The binder covers a mostly helical surface of a DUF484 family protein from Pseudomonadota, where leucines, alanines and phenylalanines lie among polar and charged side chains. It is a 63-residue minibinder that lays two helices against this surface.

Target sequence: MTATLDSSTVAQYLTDHPGFFEEHAGLLGDVKLSSPLTGRTVSLQERQMEVMRDKYKALELRMSNLSRLADENLAIANKFHKWNQILLQAGKDADLPRTLADGLQTTFDVPQVTVRLWQTAEQYAGAWFTQEVSGDARMFANSLLAPYCGSNHDFEAVRWLDDAGKVLSTAILPLRVPGKGGPAFGLLILGSPQAERFTSEMATDFLVHIGETASAALLSLRAPA

Starting binder: SRKEMIRLILENFLSFFQSQKARFKEKNKDIDNDSLDLRALKKEIVKQMEESIEETKEEIKKV

Computed backbone of the complex, before any changes:
């Protein structure tokens, strides 16, 4: 006659006695288990191999994710570099705001980009990028401590885009003199018909750098001090 | 000046790379279970970021 042990009692005993398999090492090869993955009977050693295979697969996925993220970061950096080259080769004239905006559209695949500046030199008083800027828009720009990135809440600045009615998500970047912390002298507006393109969870650090580069490029259009 | 504008743009690009490297290292610190291959991959990614930083510094020197 053989006594039948309750499986819960055995499980509790093994939990309470972590040295059991050190004391009974021979059982590792002899014990037969059912695989939860295949349903087949396997040895304890085979079960351990299944567990290790699962851990290896998880690590492989982590490596794949790191490689993908590194490739995405490199692609963004290359686009930023291309946009910088466009700006560095551009003239310092009335065409610069369009060159800057068009360059963002093409290098970053942004459907709509526009810019507005205030406090510009007198020669730009009739330019498209100085028009339709309300006092409220300037106050809004001054209040932005970091770029806005999220849903289009029918912002006045987003209405500057040619096809504003299609904009579901937006990035709104204040333009400031680098290193001075003063009031904004303009706004750079990015718009997309895809709600997920500019999300509040998006890393705003990249957008800060875009705004700082645009600020540096557009300094030449400001009124003399 | 035009030279000052170019320098500011390149210095901002340098700052972008330095920021990306710092964030990557903070988010991807080695853990006890990391394989040697995973640690080597992280090290190579950082090395590529350092190379981009040095290239940008050299461009700034040309200004």
């Amino acid at each position: 006659m053989t006594a039948t042990l309750d499986s819960s009692t055995v499980a509790q005993y093994l939990t309470d006695h972590p040295g059991f398999f050190e004391e009974h090492a021979g059982l590792l090869g002899d014990v037969k288990l059912s695989s939860p993955l295949t349903g087949r009977t396997v040895s304890l050693q085979e079960r351990q191999m299944e567990v290790m295979r699962d851990k290896y697969k998880a690590l492989e996925l982590r490596m794949s994710n790191l490689s993908r993220l590194a490739d995405e970061n490199l692609a963004i950096a290359n686009k930023f570099h291309k946009w910088n080259q466009i700006l560095l080769q551009a003239g310092k004239d009335a065409d610069l705001p369009r060159t800057l905006a068009d360059g963002l559209q093409t290098t970053f695949d942004v459907p709509q980009v526009t810019v507005r500046l205030w406090q510009t030199a007198e020669q730009y008083a009739g330019a498209w990028f100085t028009q339709e800027v309300s006092g409220d828009a300037r106050m809004f720009a001054n209040s932005l401590l970091a770029p806005y990135c999220g849903s289009n809440h029918d912002f006045e600045a987003v209405r500057w885009l040619d096809d504003a009615g299609k904009v579901l998500s937006t990035a709104i970047l204040p333009l400031r003199v680098p290193g001075k912390g003063g009031p904004a002298f303009g706004l750079l507006i990015l718009g997309s018909p895809q709600a997920e393109r500019f999300t509040s969870e998006m890393a705003t650090d990249f957008l800060v750098h875009i705004g700082e580069t645009a600020s540096a490029a557009l300094l030449s259009l400001r009124a003399p001090a | 000046s035009r030279k000052e504008m170019i320098r500011l743009i390149l210095e901002n690009f340098l700052s972008f790379f330095q920021s990306q490297k710092a964030r990557f290292k903070e988010k991807n610190k080695d853990i006890d279970n990391d394989s040697l291959d995973l640690r080597a991959l992280k090290k190579e990614i950082v090395k590529q970021m350092e190379e981009s930083i040095e290239e940008t510094k050299e461009e700034i020197k040309k200004v």

All structures and effects on binding described here are computed predictions, not laboratory measurements. Each trial alters the reference, the best design so far, and its substitutions carry forward only if they improve on it.

Trial 1: What does D34Y+L41Q do? Binder Asp34, in the loop, forms a salt bridge with target Arg62, while Leu41, in the second helix, rests against target Met63 and Leu66.

Result: The pair is predicted to diminish binding sharply, leaving no reliable pose. Either the lost charge or the lost hydrophobic packing could be responsible.

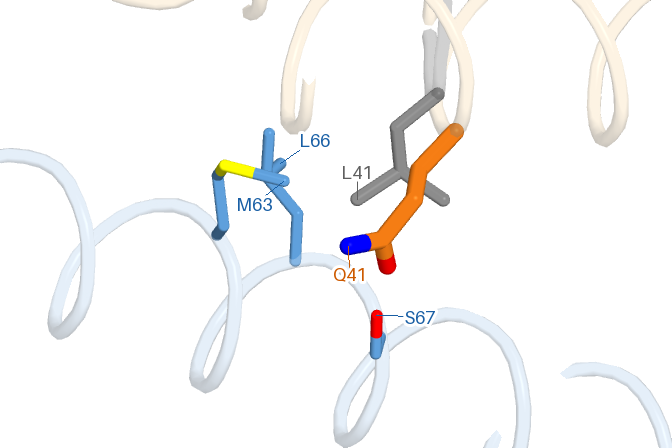
L41Q overlaid on the reference pose, with the old side chain gray, the new one orange and target Met63, Leu66 and Ser67 blue. Dashes in these pictures mark polar contacts in a single prediction; some don't hold up in repeat predictions, and the text doesn't count them.

Trial 2: How does I9N fare? Ile9, in the binder's first helix, nestles among target Asn84, Leu88, Thr213 and Ala217.

Result: This is a far poorer predicted binder, with no dependable placement. A polar amide probably suits this partly greasy pocket badly.

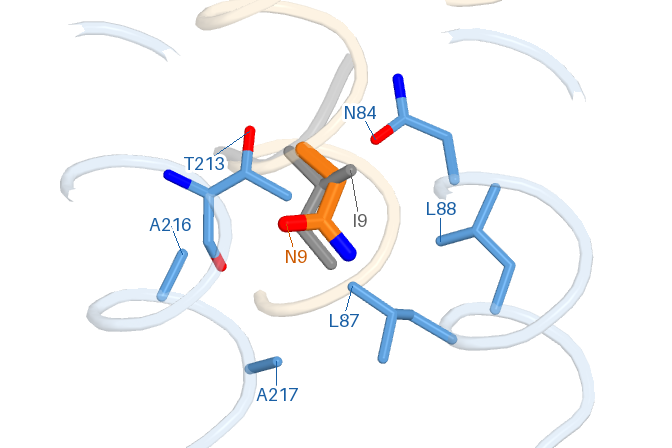
I9N overlaid on the reference pose, near target Asn84, Leu88, Thr213 and Ala217.

Trial 3: What about R2Y+L38Q? The binder's first-helix Arg2 hydrogen-bonds to the backbone of target Leu88 and Ala90, and its second-helix Leu38 contacts target Met63 and Leu66.

Result: The combination is predicted to be very harmful, and the pose is uncertain. Glutamine may disrupt hydrophobic packing, but the two effects cannot be separated.

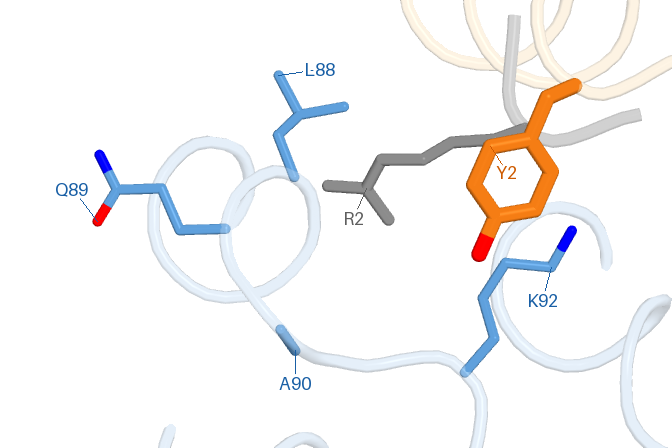
R2Y overlaid on the reference pose, near target Leu88, Ala90 and Lys92.

Trial 4: What follows from F13I+F16V in the first helix? Binder Phe13 lies against target Phe80 and His81, and binder Phe16 against target Ala77, Phe80, Phe206 and His209.

Result: These substitutions are predicted to diminish binding greatly, and no convincing complex emerges. Smaller, branched side chains probably cannot fill this aromatic patch as the rings do.

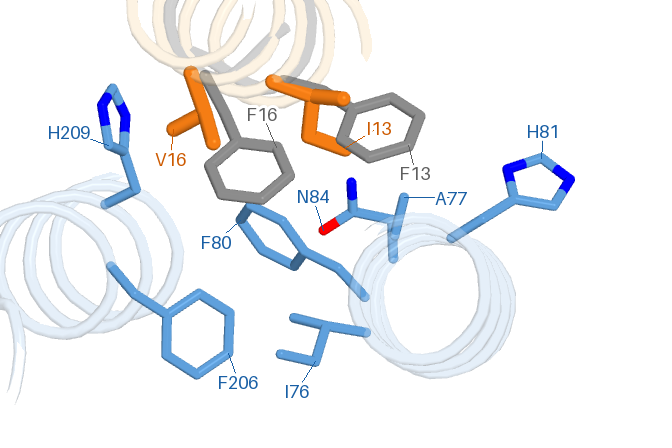
F13I+F16V overlaid on the reference pose, near target Phe80, His81, Phe206 and His209.

Trial 5: What does N12T change? Asn12, on the binder's first helix, hydrogen-bonds to target His209 and Thr213 and touches Glu212.

Result: The variant is a much poorer predicted binder, without a settled pose. Threonine likely lacks the reach and bonding geometry of the amide.

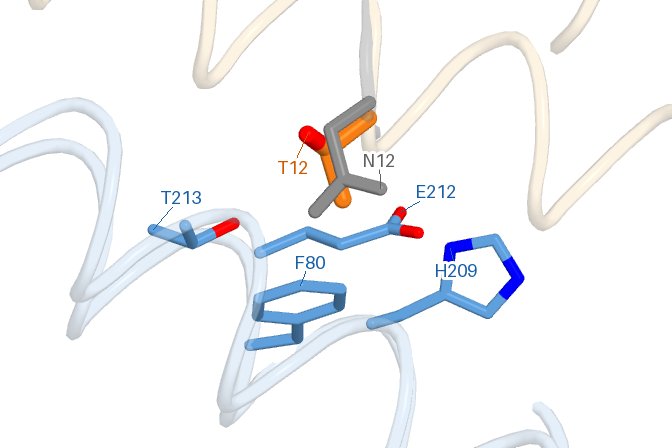
N12T overlaid on the reference pose, near target His209, Glu212 and Thr213.

Trial 6: How about S19N? Binder Ser19, further along that helix, only grazes target Asp205 and His209.

Result: S19N is predicted to be very harmful, and the binder cannot be placed reliably. Such light contacts do not explain so large an effect.

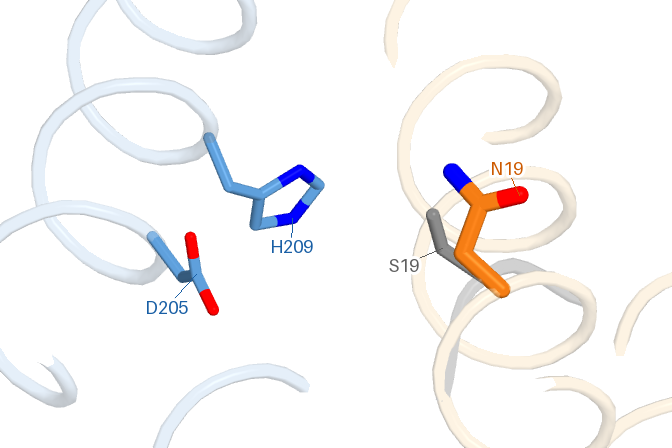
S19N beside target Asp205 and His209.

Trial 7: What comes of F16I+S35V? Binder Phe16 occupies the patch around target Phe80 and Phe206, whereas Ser35, in the binder's loop, makes no lasting contact.

Result: The pair is predicted to diminish binding steeply, with no trustworthy pose. Losing the ring is a plausible cause, although neither trial at position 16 isolates it.

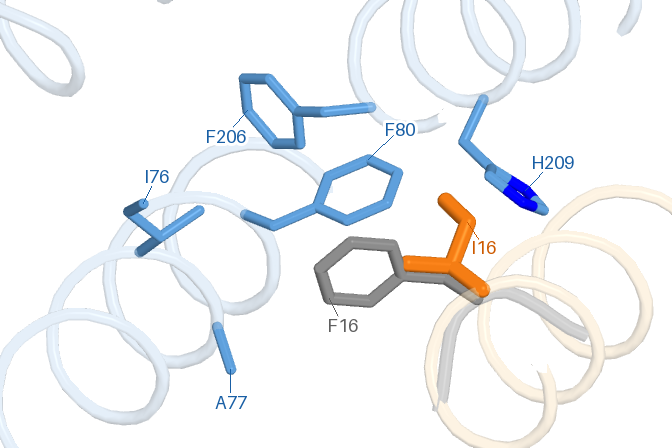
F16I overlaid on the reference pose, near target Ala77, Phe80, Phe206 and His209.

Trial 8: What does R2L do alone? It replaces the binder arginine that reaches the backbone of target Leu88 and Ala90.

Result: Leucine makes a far poorer predicted binder, with an unresolved pose. This position may prefer a long, positively charged side chain.

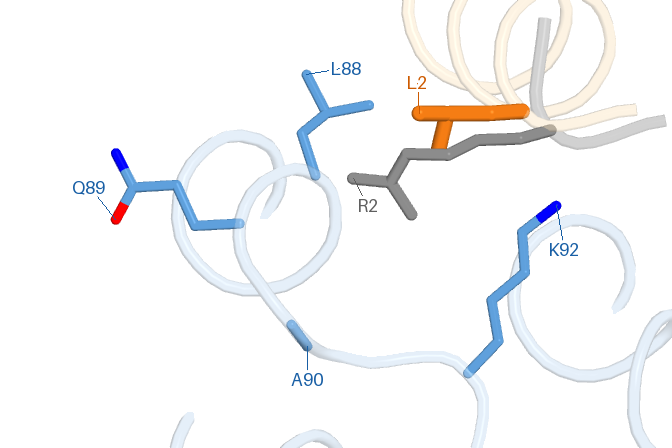
R2L beside target Leu88, Ala90 and Lys92.

Trial 9: How does R2Q+R23Y compare? Binder Arg2 makes those backbone hydrogen bonds, and Arg23, on the same helix, forms a salt bridge with target Asp205.

Result: Together they are predicted to be highly harmful, and no clear pose remains. Both remove a positive charge, and either loss might matter.

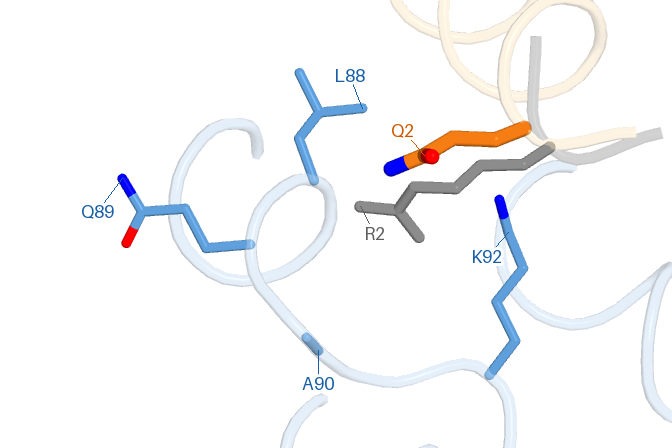
R2Q beside target Leu88, Ala90 and Lys92.

Trial 10: What happens with D37Y? Asp37, in the binder's second helix, leans on target Met63.

Result: Tyrosine is predicted to diminish binding severely, leaving the placement in doubt. The ring may be too bulky here, though no modelled contacts confirm that.

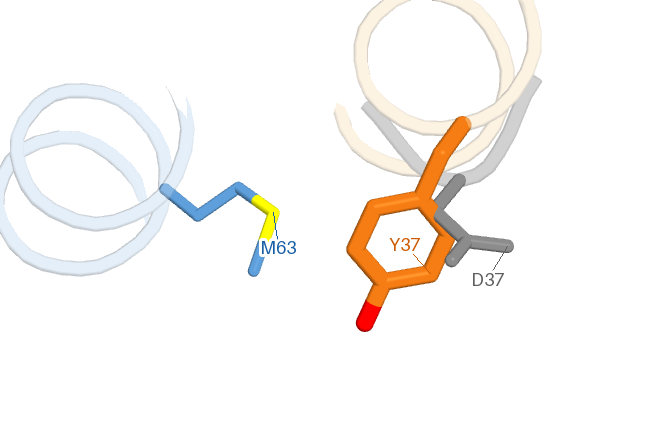
D37Y beside target Met63.

Trial 11: What is the effect of R23K? Binder Arg23 pairs with target Asp205, and lysine carries the same charge.

Result: This is a much poorer predicted binder, lacking a reliable pose. Charge alone seems insufficient, perhaps because arginine reaches further and can grip a carboxylate with its forked tip.

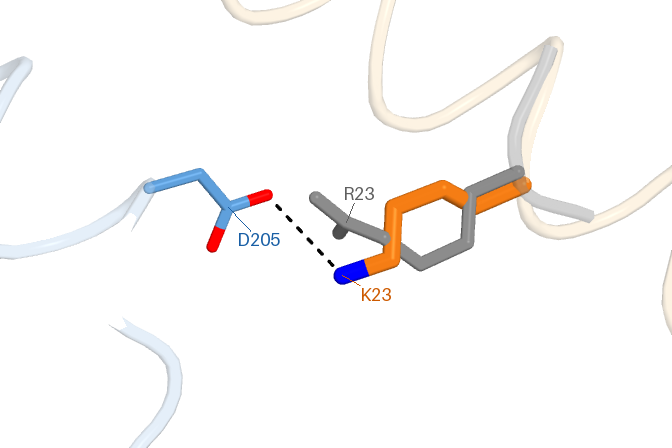
R23K beside target Asp205.

Trial 12: What about K27T? Lys27, late in the binder's first helix, has no persistent contact with the target.

Result: K27T is predicted to boost binding greatly and joins the reference. Thr27 makes no steady contact either, though distant binder Leu8 now meets target Pro178. The effect is presumably indirect, as local contacts do not explain it.

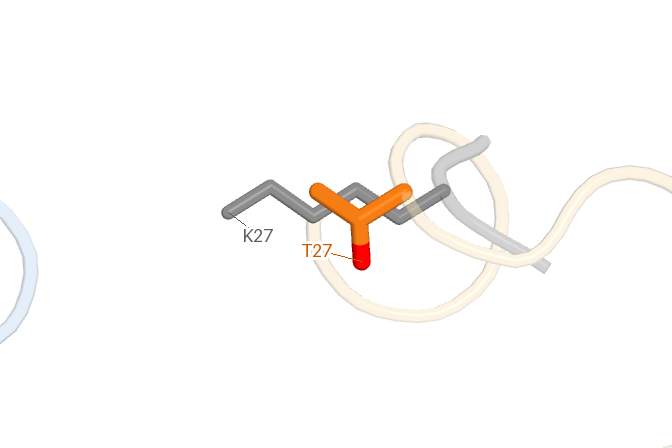
K27T, with no target residue close enough to draw.

Trial 13: How does the neighbouring N28T fare? Binder Asn28 sits against target Leu66.

Result: The variant is a better predicted binder and becomes the reference. Thr28 keeps that contact, while binder Asp30 gains a salt bridge to target Arg62, and binder Ile31 and Met49 reach target Leu66 and Asn73, respectively. Binder Leu38 and Lys42 leave Leu66, and binder Ser35 loses a contact with target Leu59. Threonine's methyl group may suit the leucine surface and help the region resettle.

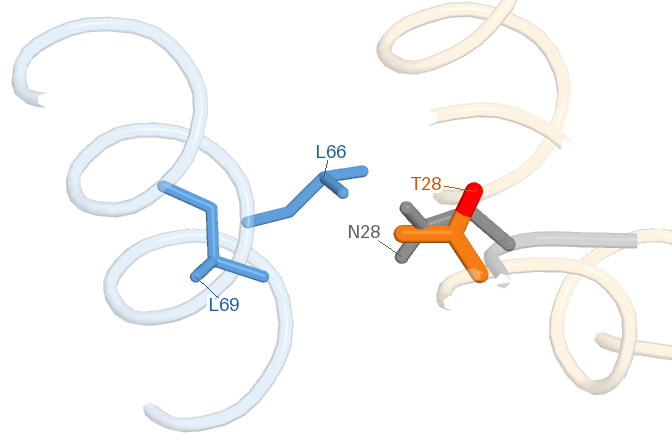
N28T beside target Leu66 and Leu69.

Trial 14: What does I6T+F17L do? In the binder's first helix, Ile6 touches target Leu88 and Phe17 touches target Ala77.

Result: The pair is predicted to be helpful, and both carry forward. Thr6 still meets Leu88, while Leu17 only brushes Ala77. Binder Ser19 gains a hydrogen bond to target Asp205 and binder Phe24 reaches target Leu69, as binder Phe16 loses target Ile76. Less bulk may let the helix sit differently, but neither substitution can be credited alone.

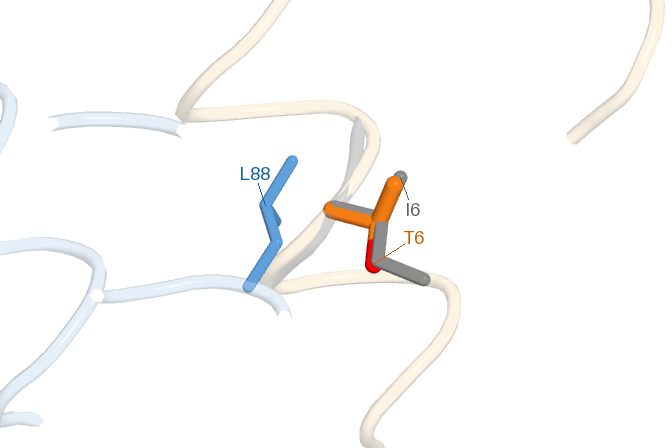
I6T beside target Leu88.

Trial 15: What happens with D37P? Binder Asp37 now contacts target Leu59 as well as Met63.

Result: Proline is predicted to be harmless but no improvement, so the reference stands. Both contacts persist, and binder Phe16 regains target Ile76. A compact proline may fit near the start of a helix where tyrosine does not, although the two are tried in different references.

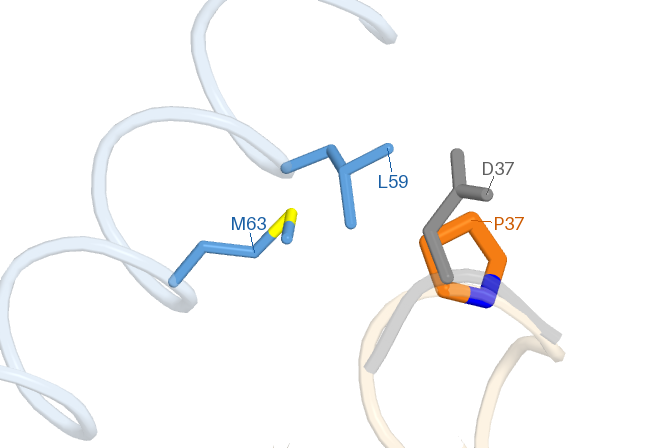
D37P beside target Leu59 and Met63.

Trial 16: How does F24Y compare? Phe24, on the binder's first helix, lies across target Leu66 and Leu69.

Result: Predicted binding is essentially unchanged, and Phe24 stays. Tyr24 hydrogen-bonds to the backbone of target Leu66 and touches Leu69 and Ala70. Binder Phe16 picks up target Ile76, while binder Asp37 loses target Met63. These gains and losses may cancel.

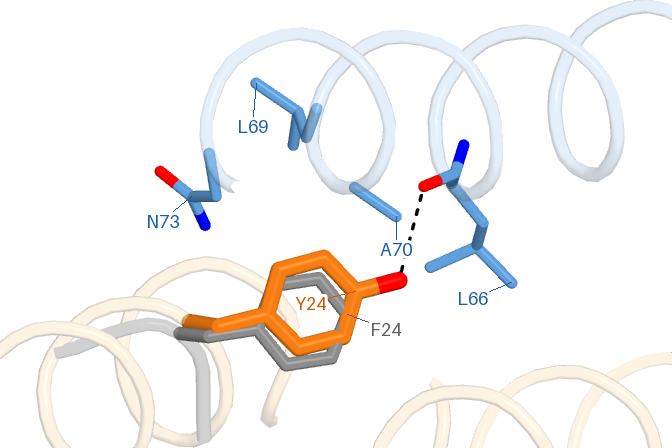
F24Y beside target Leu66, Leu69, Ala70 and Asn73.

Trial 17: What comes of R2K? Binder Arg2 bonds to the backbone of target Leu88 and Ala90 and rests against Lys92.

Result: This is a comparable predicted binder, and the reference is retained. Lys2 keeps only the Lys92 contact, and binder Met5 now touches that residue too. The hydrogen bonds therefore look dispensable here. Positive charge may be what the other replacements lack, or this reference may simply be more tolerant.

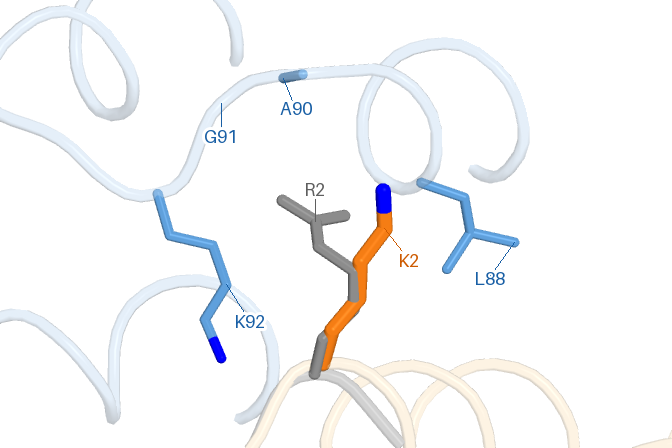
R2K beside target Leu88, Ala90, Gly91 and Lys92.

The best design overall carries I6T+F17L+K27T+N28T. It is a far better predicted binder than the start, with a confidently modelled interface.

Final binder: SRKEMTRLILENFLSFLQSQKARFKETTKDIDNDSLDLRALKKEIVKQMEESIEETKEEIKKV

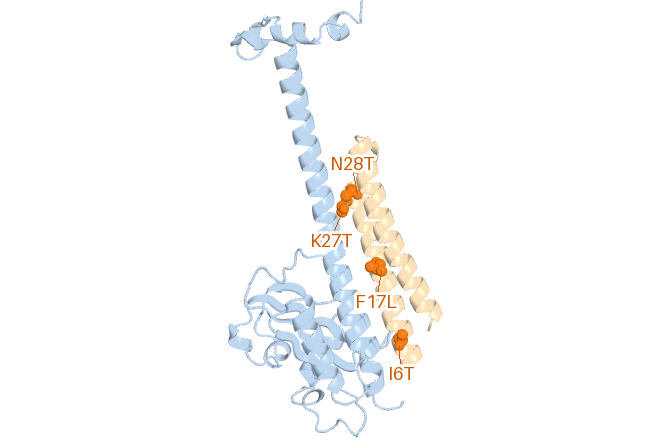
The final complex, with the target pale blue, the binder pale orange and the side chains of I6T+F17L+K27T+N28T as orange spheres.

For this target, the predictions favor a first helix with hydrophobic Ile9 by target Leu88 and Ala217, the Asn12 amide at target His209 and Thr213, and small Ser19 and long Arg23 at target Asp205. Paired substitutions suggest, less firmly, keeping aromatic Phe13 and Phe16 around target Phe80, greasy Leu38 and Leu41 by target Met63, and acidic Asp34 opposite target Arg62.

They also favor threonine at binder positions 27 and 28, Thr6 together with Leu17, and arginine or lysine at position 2. They argue against polar amides in the hydrophobic patches, shrinking the rings at binder positions 13 and 16, tyrosine at 37, and treating lysine as a stand-in for Arg23.